# Swapping side chains on a minibinder for RimP

The target was ribosome maturation factor RimP from a Rhodobiaceae bacterium.

Target sequence: MSESFNHLIAPDIANNTFTKLQGIFEDIQYDLVRIKIRGGKKKNIQILAEKQDFTMSIKDCEKLSKILKFYFDNNESEFENYALEISSPGIERPLTREQDFETWSENRISVHAASQNVLPVKFDAMLKGYSEKGVKIEVLNKDTKVFDTFYLKPNQIKEVKIRWINKEIPTVRRIQS

Starting binder: DEEELYEKMLEFMKKVEKILKEAGNPKLLRKFRRLWSKFKSFFKSHGDDKSIAIRITMRLLKDILRKVKQ

Predicted structure:
Amino acid sequence: MSESFNHLIAPDIANNTFTKLQGIFEDIQYDLVRIKIRGGKKKNIQILAEKQDFTMSIKDCEKLSKILKFYFDNNESEFENYALEISSPGIERPLTREQDFETWSENRISVHAASQNVLPVKFDAMLKGYSEKGVKIEVLNKDTKVFDTFYLKPNQIKEVKIRWINKEIPTVRRIQS
Amino acid sequence: DEEELYEKMLEFMKKVEKILKEAGNPKLLRKFRRLWSKFKSFFKSHGDDKSIAIRITMRLLKDILRKVKQ
């Protein structure tokens, strides 16, 4: 069974709806980082998006909003009553896509794991990349005072975010053609 | 180039309308005609990249056509 990062991008969205939305983003120059849908009768749709150079201006947000409103207003049944919020990911950005774990490697992260095991449900780590073994992280072992290496499969992760610390600014490992 | 893309889109929309008329599904035909009207408005108002208006509309049209074949 293939390992999927879809639940990190769209934690509260049915698979069919998510697939259609990914198709829209393939046709435009904005990348979907995360979408959350909340609310009851009136849905609040929150979208984190960016351009391939990791920028997202106010004008970009307005342009993407027009595109998505056109789509949602003409998508028959799922989005009749909604509010749409679009923004950039921010400094403590969520890591949600396979390439994010290489792009943002060598940064401190906060991890919300799916279940408690050897590691607690919530902890800090150093991101070291991604491989077939999963997301590679290093965590300080307080007993031995050395860093232990762990690999997390996508299904073991509920959320990963860059963790900003005053003395260091997160860096990007650019992967661009 | 934009005018060529627009004309090709209108040709395709005419073909879709014919399919929907022959399918005898008035709900889908009505939905299609609303989309056609909104596409024209969206295309005229979208200043930076009119090809995006076409691409998004094509996806919506394909969804409508998929429902005809169900």
């Amino acid at each position: 069974m293939s390992e999927s990062f879809n639940h990190l991008i769209a934690p509260d969205i049915a698979n069919n709806t998510f697939t259609k939305l990914q198709g829209i983003f393939e046709d435009i120059q904005y990348d979907l980082v995360r979408i959350k849908i909340r609310g009851g009768k009136k849905k609040n749709i929150q979208i984190l998006a960016e351009k391939q150079d990791f920028t997202m201006s106010i004008k970009d947000c307005e342009k993407l909003s027009k595109i998505l409103k056109f789509y949602f207003d003409n998508n028959e049944s799922e989005f009749e009553n909604y509010a749409l919020e679009i923004s950039s990911p921010g400094i403590e950005r969520p890591l949600t896509r396979e390439q994010d774990f290489e792009t943002w490697s060598e940064n401190r992260i906060s991890v919300h794991a799916a279940s408690q095991n050897v590691l607690p449900v919530k902890f800090d780590a150093m991101l070291k990349g991604y491989s077939e073994k999963g997301v590679k992280i290093e965590v300080l072992n307080k007993d031995t005072k050395v860093f232990d290496t762990f690999y997390l499969k996508p299904n073991q992760i509920k959320e990963v975010k860059i963790r900003w610390i005053n003395k260091e600014i997160p860096t990007v490992r650019r992967i661009q053609s | 180039d934009e005018e060529e893309l627009y004309e090709k889109m209108l040709e395709f929309m005419k073909k879709v309308e014919k399919i929907l008329k022959e399918a005898g599904n008035p709900k889908l035909l009505r939905k299609f005609r609303r989309l056609w009207s909104k596409f024209k408005s969206f295309f005229k108002s979208h200043g930076d990249d009119k090809s995006i208006a076409i691409r998004i509309t094509m996806r919506l049209l394909k969804d409508i056509l998929r429902k005809v074949k169900q």

All structures and outcomes here were computed, and none was measured in an experiment.

## Leucine 35 to threonine, arginine 55 to isoleucine, isoleucine 56 to methionine

With these three swaps, the binder was predicted to bind far more weakly than the starting design. On its third helix, Ile56 had nestled among the target's Ile24, Ile67, Phe70 and Tyr71, while Arg55 hydrogen-bonded to the backbone of target Asp27. Leu35, on the second helix, had rested against target Asn74. The candidate could not be placed reliably, leaving the cause unresolved.

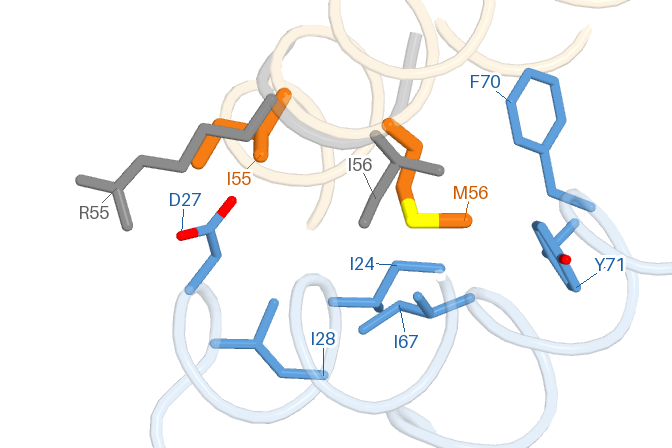
Binder isoleucine 56 to methionine and arginine 55 to isoleucine near target Ile24, Asp27 and Phe70, with old side chains gray, new ones orange and target residues blue. Only one of the repeated predictions is pictured each time, with dashes for its possible hydrogen bonds; the text follows the consensus of the predictions, so the two can differ.

## Isoleucine 56 to leucine, arginine 59 to tyrosine

Computed binding went down sharply, and no dependable complex emerged. Binder Arg59 had lain along target Gly23 and Ile24, hydrogen-bonding to the Gly23 backbone and forming a salt bridge with Asp27. Tyrosine cannot supply that charge, and leucine branches differently from isoleucine, so either swap could have hurt.

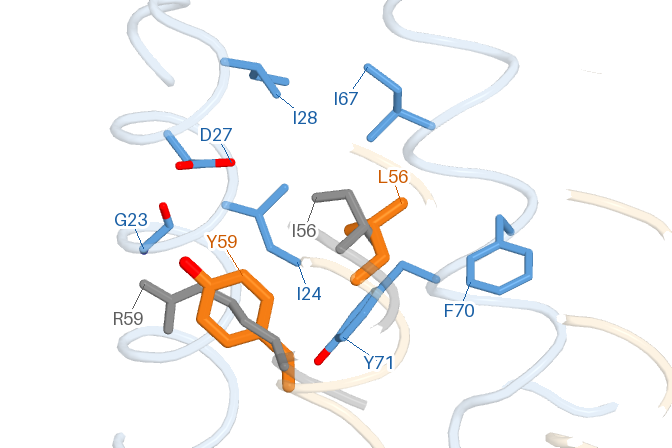
Isoleucine 56 to leucine and arginine 59 to tyrosine, with target Ile24, Asp27 and Phe70.

## Arginine 55 to histidine, arginine 59 to alanine

This pair came out far behind in the prediction, with its position on the target uncertain. Both binder arginines had contacted target Asp27. Replacing them together may have left that acidic residue without a well-placed partner.

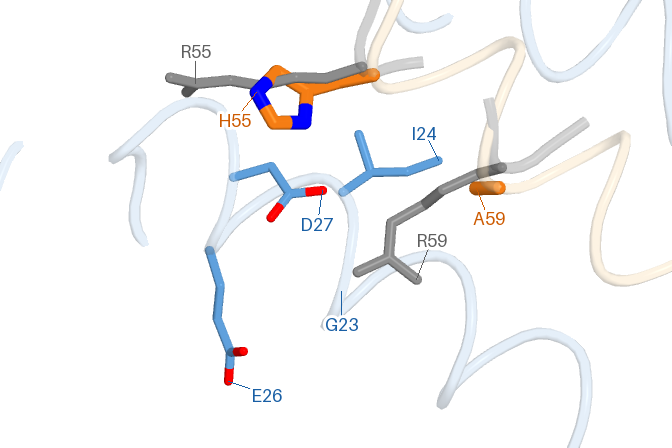
Arginine 55 to histidine and arginine 59 to alanine, beside target Gly23, Ile24 and Asp27.

## Lysine 31 to arginine, aspartate 48 to asparagine

The candidate was predicted to bind more tightly and became the running best. On the binder's second helix, Arg31 kept the contact and salt bridge that lysine had made with target Glu76. In the following loop, Asn48 gave up a salt bridge to target Lys63 and only grazed Lys66. Arginine's broad charged tip may suit glutamate better, but the contacts did not explain the gain, and neither swap was tested alone.

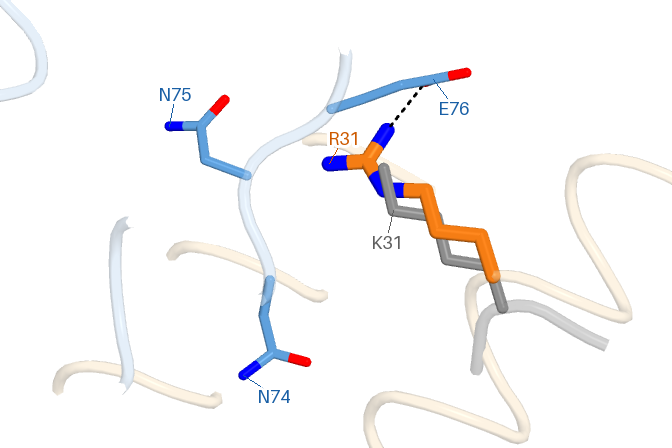
Lysine 31 to arginine, with target Asn74, Asn75 and Glu76.

## Arginine 55 to alanine, arginine 59 to histidine

Computed binding stayed about level, so the running best was unchanged. Binder Ala55 still touched target Asp27 but lost the backbone hydrogen bond. His59 kept arginine's contacts with target Gly23 and Ile24 and replaced the Asp27 salt bridge with a hydrogen bond. Elsewhere, binder Arg34 gained a salt bridge to target Glu76. Set beside the previous attempt at these positions, this suggested that a polar partner for Asp27 mattered more at 59 than at 55.

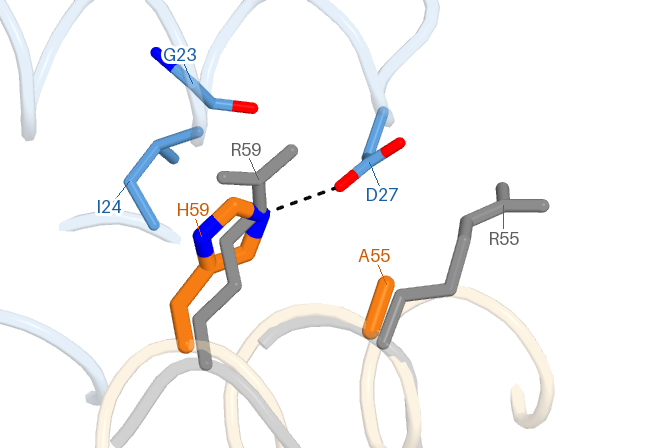
Arginine 55 to alanine and arginine 59 to histidine, facing target Gly23, Ile24 and Asp27.

## Leucine 35 to tyrosine, phenylalanine 42 to leucine

These second-helix swaps were predicted to bind much worse and yielded no trustworthy arrangement. Binder Phe42 had covered target Lys66, Ile67 and Phe70, a surface that the smaller leucine might fill poorly. Tyrosine at 35 could also have crowded target Asn74.

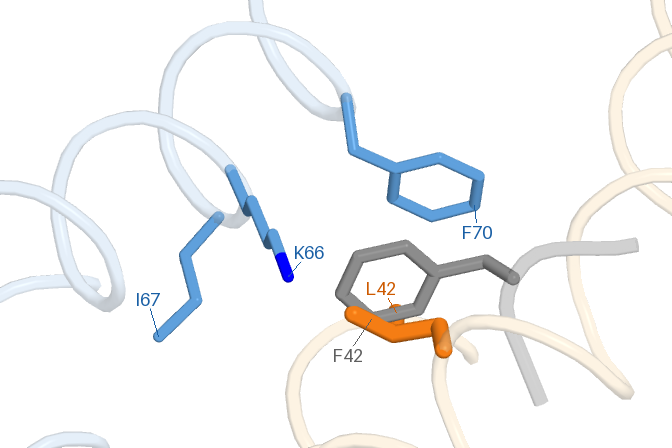
Phenylalanine 42 to leucine, near target Lys66, Ile67 and Phe70.

## Phenylalanine 39 to isoleucine, arginine 55 to lysine, arginine 59 to tyrosine

The prediction put this candidate far behind, without settling where it sat. Binder Phe39 had only brushed target Phe70, whereas both arginines had made hydrogen bonds to the target backbone. Tyrosine at 59 had now appeared in two large setbacks, perhaps fitting badly beside target Gly23 and Asp27, though always alongside other swaps.

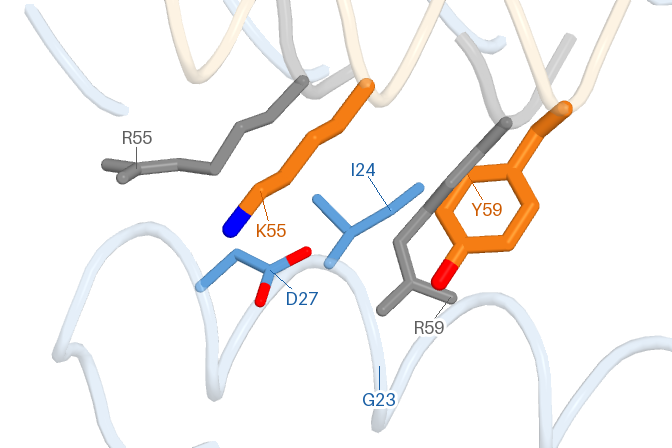
Arginine 55 to lysine and arginine 59 to tyrosine, alongside target Gly23, Ile24 and Asp27.

## Arginine 31 to asparagine, aspartate 49 to serine

Computed binding fell steeply. Short, neutral Asn31 lost the salt bridge to target Glu76 and made no lasting contact in its place. In the binder's loop, Ser49 skimmed target Lys63 much as aspartate had. Position 31 was the likelier cause, although binder Lys38 and Phe42 also lost contact with target Asn74 and Lys66, respectively.

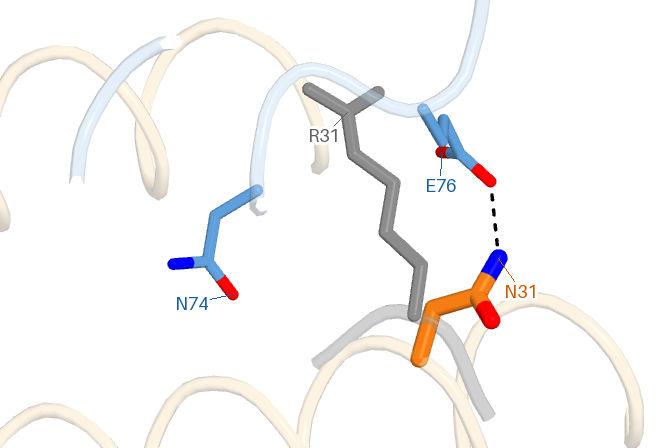
Arginine 31 to asparagine, with target Asn74 and Glu76.

## Arginine 31 to methionine, aspartate 63 to asparagine

This candidate was predicted to bind far more weakly. Binder Met31 still reached target Glu76 but had no charge to pair with it, and Asn63, on the third helix, lost aspartate's salt bridge to target Lys20. A new bridge from binder Asp49 to target Lys63 did not make up the difference. Reach alone seemed insufficient at 31, though the two losses could not be separated.

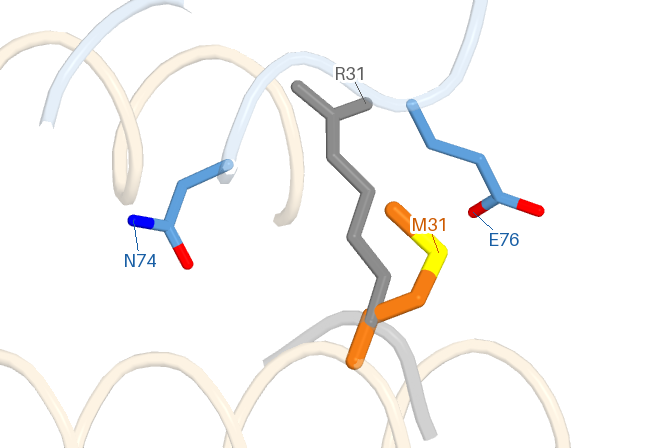
Arginine 31 to methionine, next to target Asn74 and Glu76.

## Lysine 14 to arginine, aspartate 49 to leucine

These swaps came out ahead in the prediction and were carried into the running best. Position 14, on the binder's first helix, stayed off the interface. Where Asp49 had scarcely met target Lys63, Leu49 lay against Lys63, Lys66 and Ile67. Lysine has a long hydrocarbon stem, so leucine plausibly found a greasy surface there despite the charges. Binder Phe39 and His46 also settled against target Phe70 and Lys66, respectively. The contacts pointed to Leu49, although it was not tested alone.

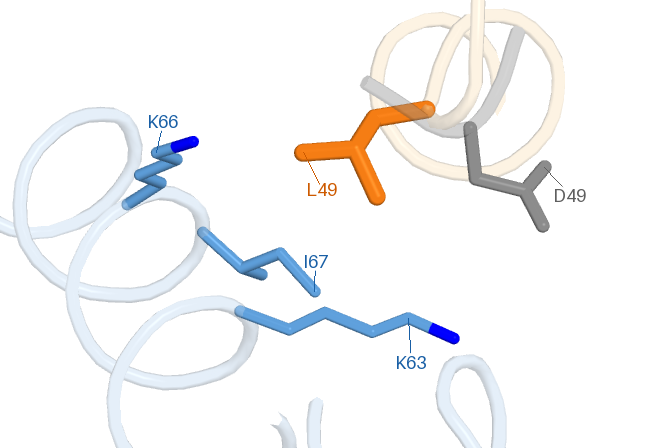
Aspartate 49 to leucine, among target Lys63, Lys66 and Ile67.

## Arginine 34 to lysine, arginine 59 to lysine, leucine 60 to tyrosine

Computed binding dropped a long way, despite several new contacts. Binder Lys34 formed a salt bridge with target Glu76, and Tyr60 kept leucine's contacts with target Tyr71 and Asn74 while adding Asn75 and a hydrogen bond to the Tyr71 backbone. However, Lys59 touched only target Ile24, losing Gly23 and Asp27, and binder Arg31 no longer lay snugly against Glu76. Those losses may have outweighed the gains.

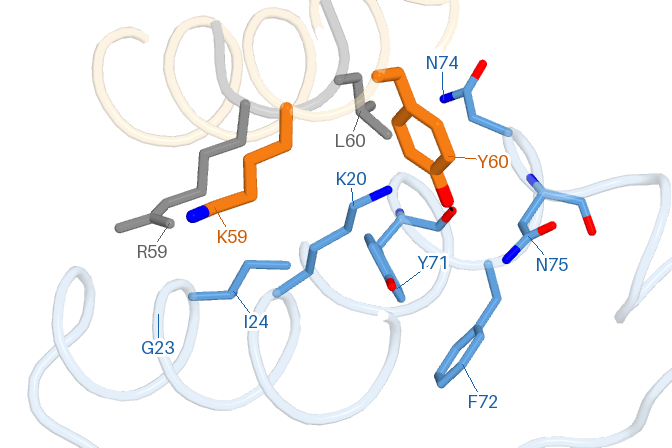
Leucine 60 to tyrosine and arginine 59 to lysine, with target Gly23, Ile24, Tyr71 and Asn74.

## Phenylalanine 39 to tryptophan, isoleucine 56 to tyrosine, arginine 59 to histidine

The trio was predicted to bind far worse, and its placement was unreliable. Histidine at 59 had been tolerated earlier, so suspicion fell on the enlarged side chains. Binder Phe39 and Ile56 both already touched target Phe70, and bigger rings may have lacked room.

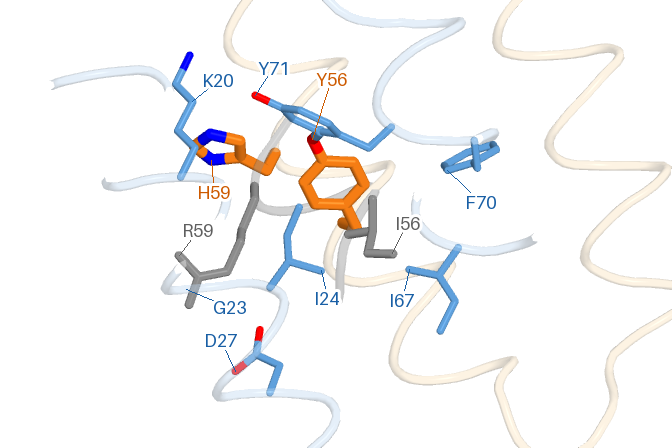
Isoleucine 56 to tyrosine and arginine 59 to histidine, near target Ile24, Asp27, Phe70 and Tyr71.

## Arginine 31 to phenylalanine, isoleucine 56 to tryptophan, arginine 59 to lysine

This combination finished far behind in the prediction, with no convincing complex to inspect. It removed the binder's charge at 31 opposite target Glu76, put a very large ring into the hydrophobic patch, and repeated the lysine that had failed to reach target Asp27. Any of these could have contributed.

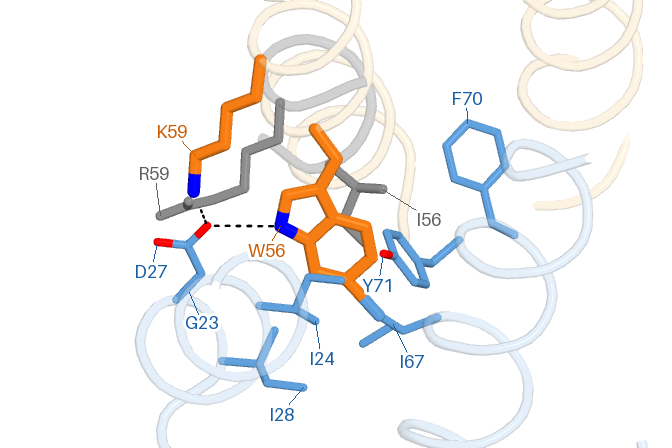
Isoleucine 56 to tryptophan and arginine 59 to lysine, with target Ile24, Asp27, Ile67 and Phe70.

## Lysine 21 to arginine, glycine 47 to proline, isoleucine 56 to valine

Predicted binding was essentially unchanged, and the swaps were not kept. Binder positions 21 and 47 stayed clear of the target. Val56 held on to target Ile24, Phe70 and Tyr71 but lost Ile67, while binder Phe39 slipped off target Phe70. Valine shares isoleucine's hydrophobic character and its branch near the backbone, which may explain why it was tolerated.

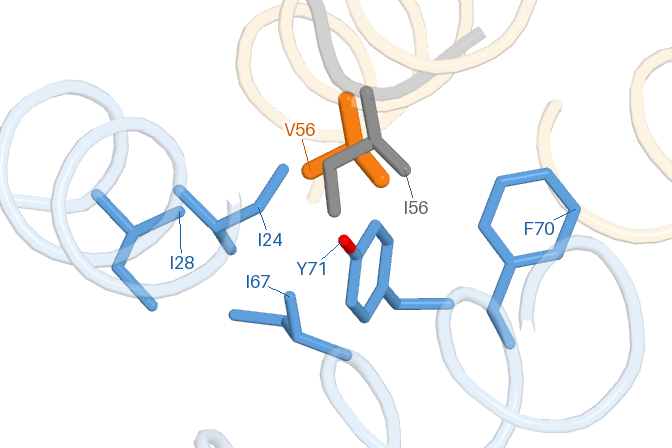
Isoleucine 56 to valine, amid target Ile24, Ile67, Phe70 and Tyr71.

## Isoleucine 56 to threonine, leucine 60 to asparagine

Computed binding went down heavily, and the binder found no clear resting place. Threonine is shaped much like valine but carries a hydroxyl, while asparagine replaced the leucine lying against target Tyr71 and Asn74. Burying polar groups on this largely hydrophobic surface was probably costly.

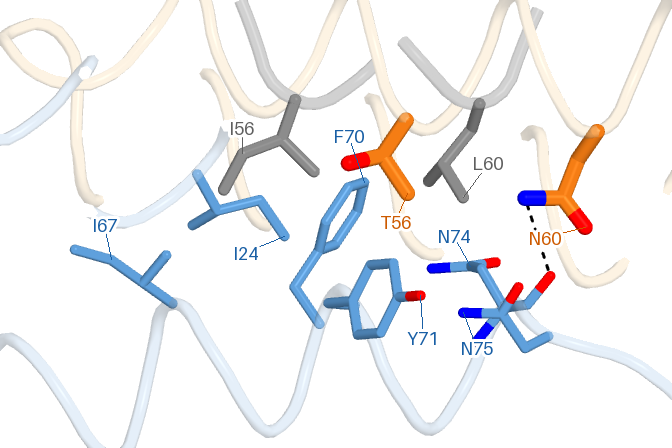
Isoleucine 56 to threonine and leucine 60 to asparagine, facing target Ile24, Phe70, Tyr71 and Asn74.

## Lysine 38 to serine, glycine 47 to proline, arginine 59 to histidine

The candidate was predicted to bind better and became the running best. On the binder's second helix, Ser38 hydrogen-bonded to target Asn74, which lysine had simply leaned against. His59 stayed against target Gly23 and Ile24, trading arginine's salt bridge and backbone bond for a hydrogen bond to Asp27. Pro47 remained off the interface, and binder Leu60 gained contact with target Asn75. Pro47 and His59 had each appeared in candidates that made little difference, hinting at Ser38, but no swap was isolated.

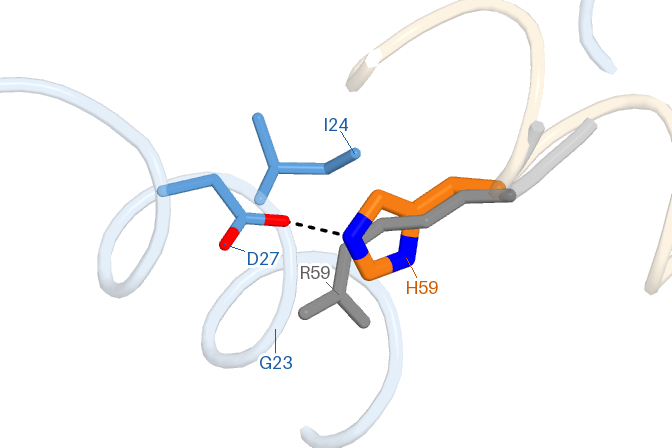
Arginine 59 to histidine, with target Gly23, Ile24 and Asp27.

## The final design

That last candidate was the best overall, with a confidently modelled interface and far tighter predicted binding than the start. It carried Arg14, Arg31, Ser38, Pro47, Asn48, Leu49 and His59.

Final binder: DEEELYEKMLEFMRKVEKILKEAGNPKLLRRFRRLWSSFKSFFKSHPNLKSIAIRITMHLLKDILRKVKQ

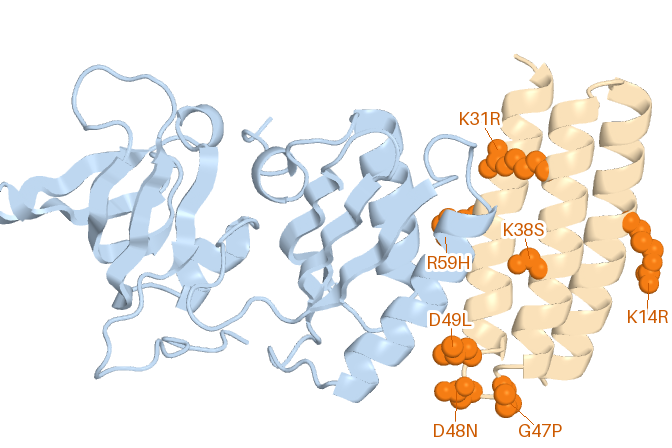
The final complex, with the target pale blue, the binder pale orange and the side chains that differ from the start as orange spheres.

## What this target wants from a binder

The predictions favored a compact hydrophobic center. Binder position 56 suited isoleucine, or valine, against target Ile24, Ile67, Phe70 and Tyr71. Around it, Phe42, Ile52 and Leu60 covered neighboring surface, Leu35 met target Asn74, and Leu49 extended the contact toward target Lys63 and Ile67.

At the edges, they favored matched polar partners: arginine at binder 31 for target Glu76, histidine or arginine at 59 for Asp27, serine at 38 for Asn74, and aspartate at 63 for Lys20. Binder Arg55 also paired with target Asp27, but appeared more dispensable.

The choices to avoid, judging by the predictions, were bulky, polar or differently branched residues at 56, neutral residues at 31, and tyrosine, lysine or alanine at 59. Because every candidate combined swaps, these preferences remain inferences.